# A Minibinder Against a Lentzea Tetratricopeptide Repeat Protein

The starting design is a three-helix binder of 78 residues, set against a tetratricopeptide repeat protein from Lentzea, or possibly one domain of it. All structures and effects described here are a model's predictions, plausible but untested.

Target: MDAADEARLLEEELEENPNDREALLLGVAKAWREAGDHGRAIELLTEAVELDVEDGDCPRVLLAEVLFDAGRDDEARAQLHALRLSRPDSPEPYHQAADLMRKRGEFAEALTWFDLAVARLDPDERARSYLTVGRLQVRRRLGLPPDDLDTSVEHLDRHLDEVVRKLRS

Starting binder: MEPEAKLNLVEKLVKILLKKRKKNNMSNKELFKALRKLVKKYYEKMIEESDKDKKEIKKDYKEKKFIVDLIEDIIDED

The binder's first helix lays L7, V14 and L18 along the target's Y130 and its H159–L167 helix. The third helix sets F66, L70, I71 and I74 against a surface that includes the target's H95, Y130, V133, L160 and V164. Nearby, binder D69, D73, E77 and D78 form salt bridges with target K103, R102, R141 and R168, respectively.

## 1. V14Q/R21P

With V14Q/R21P, predicted binding suffers. Both binder positions lose the target's L167, which V14 packs against and whose backbone R21 hydrogen-bonds. Polar glutamine may suit that leucine poorly, and proline can disrupt a helix, but their effects cannot be separated. The starting design stays.

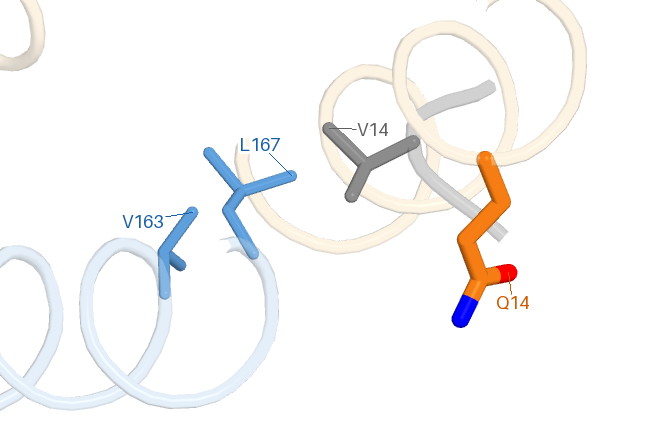
V14Q near target V163 and L167, with the old side chain gray, the new one orange and target residues blue. These views use one predicted model apiece and draw its polar contacts as dashes; the text goes by what most predictions agree on, which may be fewer bonds.

## 2. D78S

Following D78S, the binder is expected to hold the target about as tightly as before. A hydrogen bond replaces the salt bridge and packing with the target's R168, so a charge at the binder's tip seems optional. The swap is not kept.

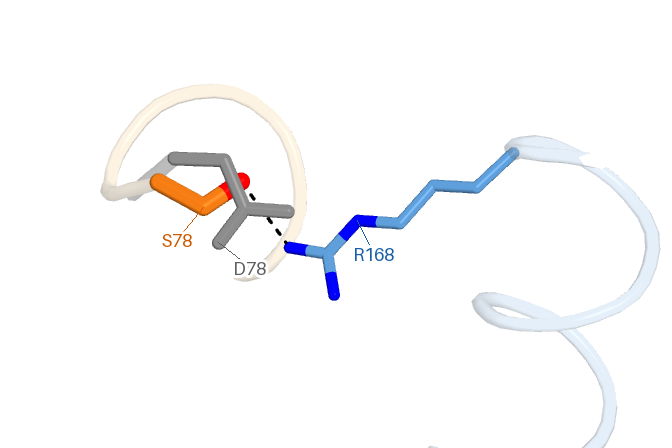
D78S beside target R168.

## 3. L31H/L70M

Given L31H/L70M, the binder is predicted to bind worse. H31 gives up leucine's contact with the target's L167, while M70 keeps target V133 and L160 but leaves Y130. Reduced nonpolar packing at either site could be responsible, and both swaps are dropped.

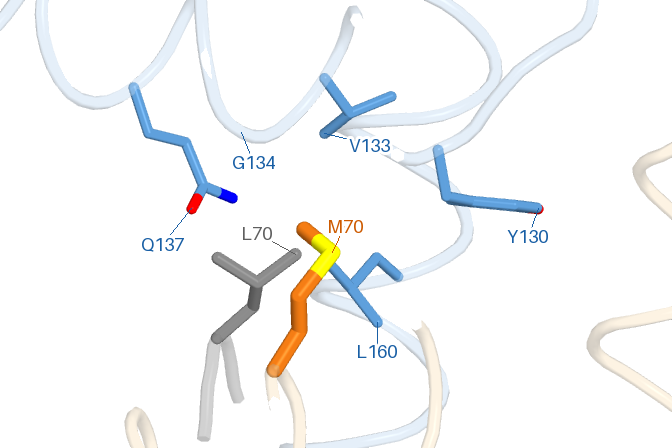
L70M among target Y130, V133, G134, Q137 and L160.

## 4. I74M

When I74M modifies the binder, its computed affinity rises. Like isoleucine, methionine packs against the target's L160 and V164, but it also reaches Q137 and D161. Its longer, flexible chain probably fills this space more completely. This mutant becomes the best design so far.

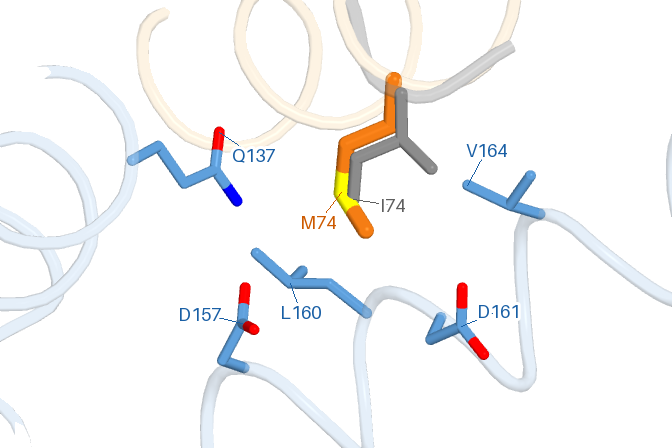
I74M among target Q137, D157, L160, D161 and V164.

## 5. L7Y

Against the best design so far, L7Y is predicted to be equivalent. Tyrosine keeps the target's H159, L160 and V163 and adds Y130, but binder K6, E11 and L70 each lose a contact. The ring apparently fits without net benefit, so leucine stays.

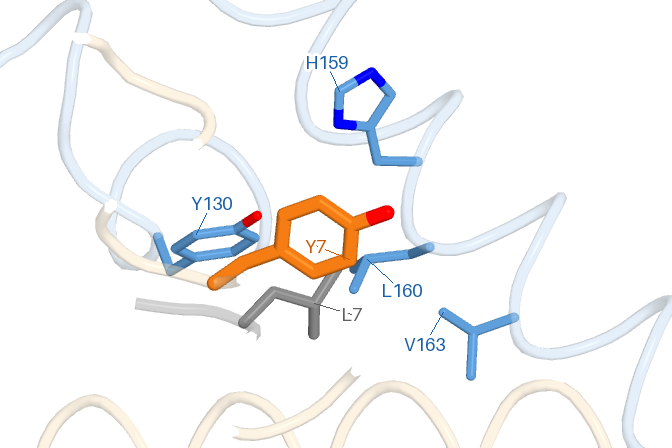
L7Y with target Y130, H159, L160 and V163.

## 6. R21Y/F32Y

As for R21Y/F32Y, modelled binding is essentially unaffected. The binder loses R21's hydrogen bond to the backbone of target L167, along with F32's glancing contact there, and neither tyrosine finds a steady partner. These contacts look dispensable, and the pair is set aside.

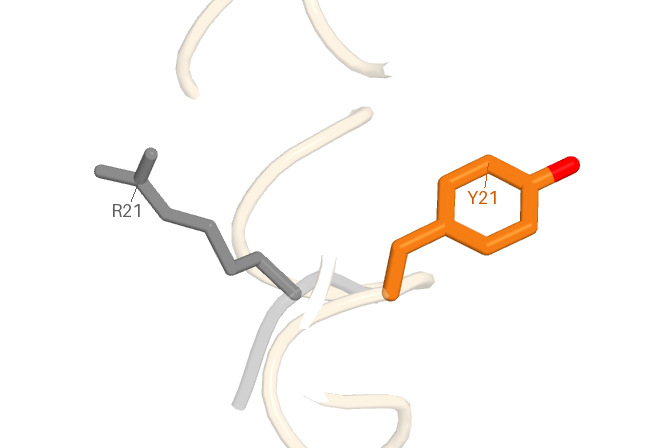
R21Y, with the old binder overlaid on the new pose and no target residue near enough to draw.

## 7. M74L

After M74L, the binder is predicted to bind less tightly. Leucine touches the target's Q137 and V164 but misses L160 and D161. Both branched side chains, leucine and isoleucine, cover only part of methionine's site, suggesting that reach matters beyond hydrophobicity alone. M74 stays.

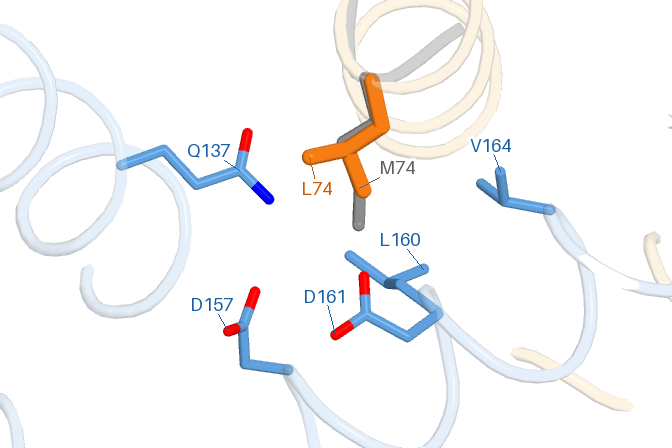
M74L among target Q137, D157, L160, D161 and V164.

## 8. D69S/D73N

If the binder receives D69S/D73N, it is expected to bind better. D69 pairs with the target's K103 but also lies near the like-charged D99; serine only grazes either. N73 trades a salt bridge with target R102 for packing against it and a hydrogen bond to D99.

Neutral polar groups may suit this patch of mixed charges better than acids, though neither swap can be credited alone. Both are carried forward.

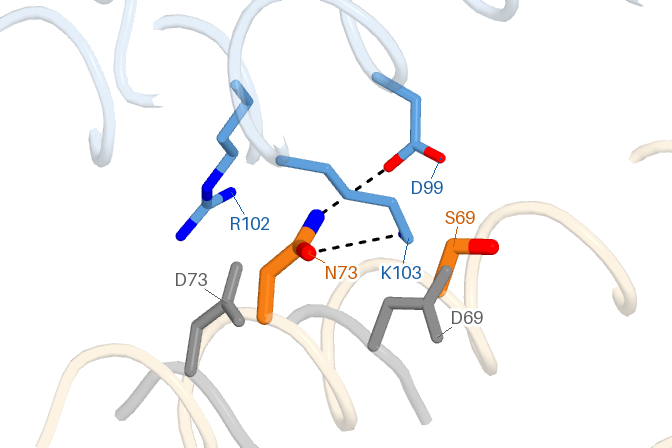
D69S and D73N facing target D99, R102 and K103.

## 9. L7F/L70F

Under L7F/L70F, predicted affinity falls sharply. F7 loses the target's Y130, and F70 exchanges target Y130, V133 and L160 for G134 alone. Since position 7 tolerates tyrosine, a poorly fitting ring at 70 is the likelier culprit, although it is not tested alone. Neither swap is kept.

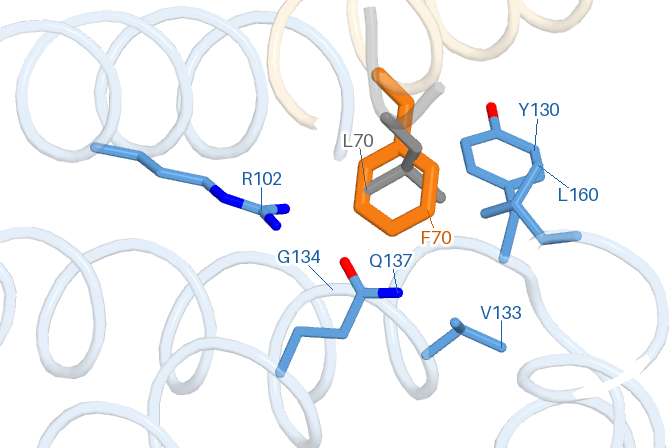
L70F amid target R102, Y130, V133, G134, Q137 and L160.

## 10. L70N

Set beside the best design so far, L70N comes out level in predicted binding. Asparagine loses the target's V133 but keeps L160 and hydrogen-bonds to the backbone of Y130. Size may matter more than hydrophobicity here, since asparagine is close to leucine in shape. L70 remains.

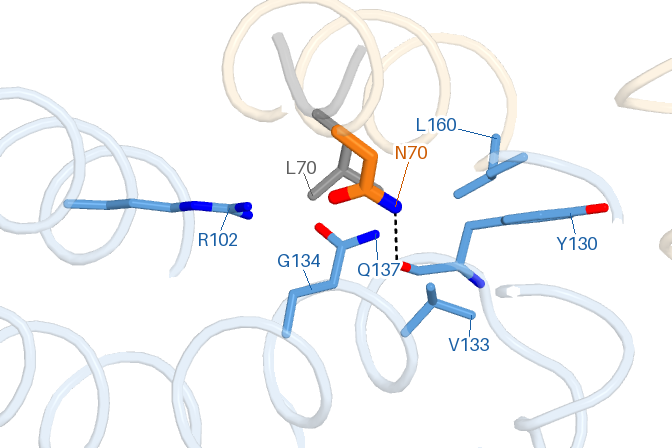
L70N amid target R102, Y130, V133, G134, Q137 and L160.

## 11. M1D

With M1D, computed binding is about the same. The binder's first residue hydrogen-bonds to the target's R128 through its backbone, which either amino acid can supply. The swap is not adopted.

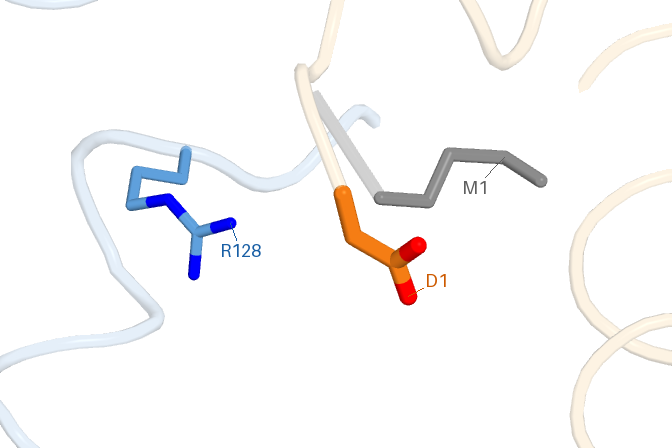
M1D beside target R128.

## 12. V14N/E77D

Following V14N/E77D, the binder is expected to bind less tightly. N14 still touches the target's L167, though with a polar group. The shorter D77 retains salt bridges to target R102 and R141 but no longer packs against them or F107. Either change could explain the decline, and both are dropped.

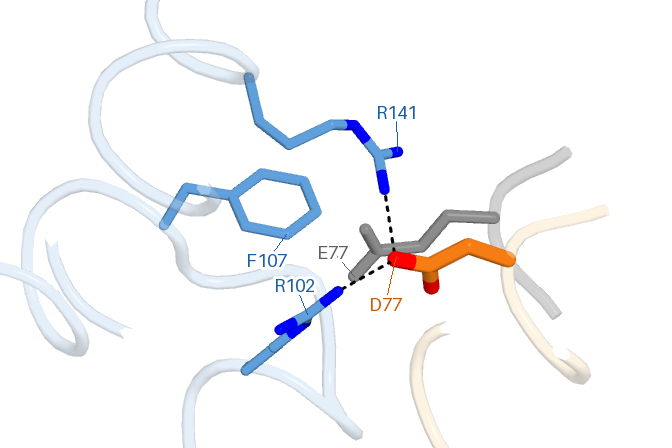
E77D with target R102, F107 and R141.

## 13. L18N/F66L

Given L18N/F66L, the binder is predicted to bind much as before. N18 only brushes the target's K166 and L167, where leucine packs. L66 loses target F114 but keeps H95, Y130 and L131, so an aromatic ring seems unnecessary. The best design so far is unchanged.

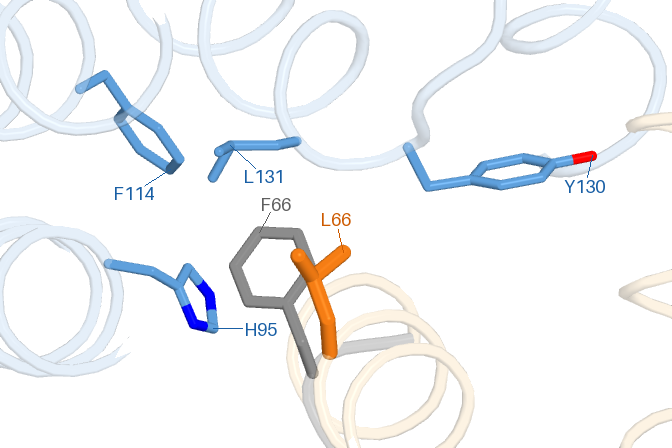
F66L with target H95, F114, Y130 and L131.

## 14. A5E/K62T

Once A5E/K62T is introduced, predicted affinity rises. Binder position 5 has no steady contact before or after. At 62, lysine packs against the target's G56 and E92, whereas threonine leaves G56 and adds a hydrogen bond to E92. That bond may help, as may a new salt bridge between binder K29 and target E34, but neither swap is isolated. Both are kept.

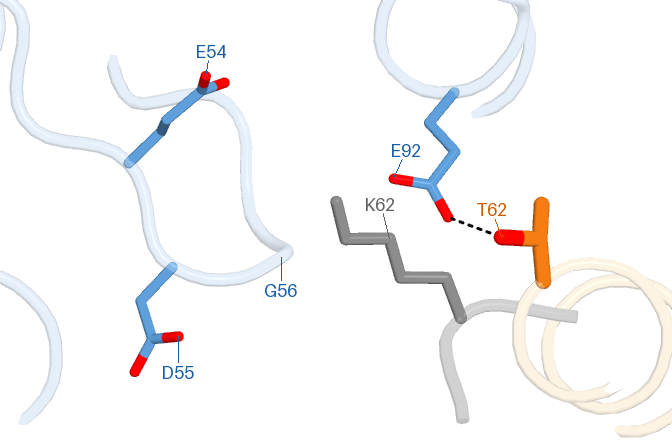
K62T near target E54, D55, G56 and E92.

## 15. P3K/E77Q

Compared with the best design so far, P3K/E77Q is predicted to bind far worse. P3 nestles against the target's R128, Y130 and L156; lysine keeps only L156 and picks up H155, while binder E2 loses its salt bridge to R128. Neutral Q77 forfeits the salt bridges to target R102 and R141. Both ends of the interface are disturbed, and either could account for the loss. Neither swap is kept.

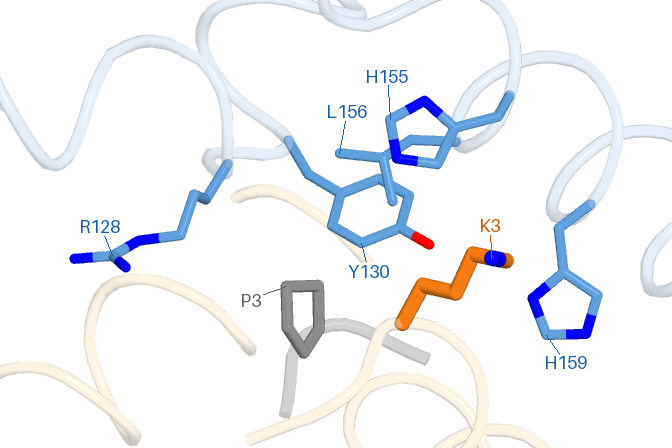
P3K near target R128, Y130, H155, L156 and H159.

## What the target asks of a binder

The best design overall is mutant 14, which differs from the start by A5E/K62T/D69S/D73N/I74M. It is predicted to bind far better than the start, with a confidently modelled interface.

Final binder: MEPEEKLNLVEKLVKILLKKRKKNNMSNKELFKALRKLVKKYYEKMIEESDKDKKEIKKDYTEKKFIVSLIENMIDED

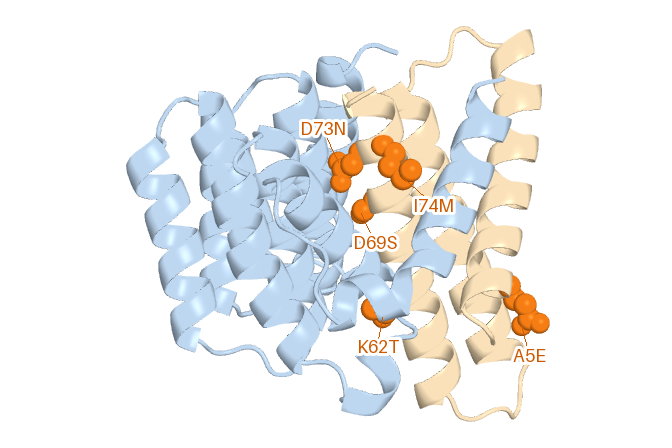
The final complex, with the target pale blue, the binder pale orange and the changed side chains as orange spheres.

The predictions favor a largely nonpolar core, with binder positions 7, 66, 70, 71 and 74 covering the target's Y130, L160 and their neighbors. The clearest preference is for methionine over isoleucine or leucine at 74. Position 70 accepts leucine or asparagine, while 7 tolerates tyrosine and 66 leucine.

Around this core, they favor designs with neutral polar residues at binder 69 and 73, facing target D99, R102 and K103, and threonine at 62, facing target E92, though none of these is tested singly. Glutamate at 77 and proline at 3 seem worth retaining, whereas the binder's end positions, 1 and 78, are more permissive.

Larger side chains at 70, polar ones at 14 and a shortened or neutralized 77 all accompany weaker predicted binding. The predictions favor avoiding them, though each is tested only alongside a second swap.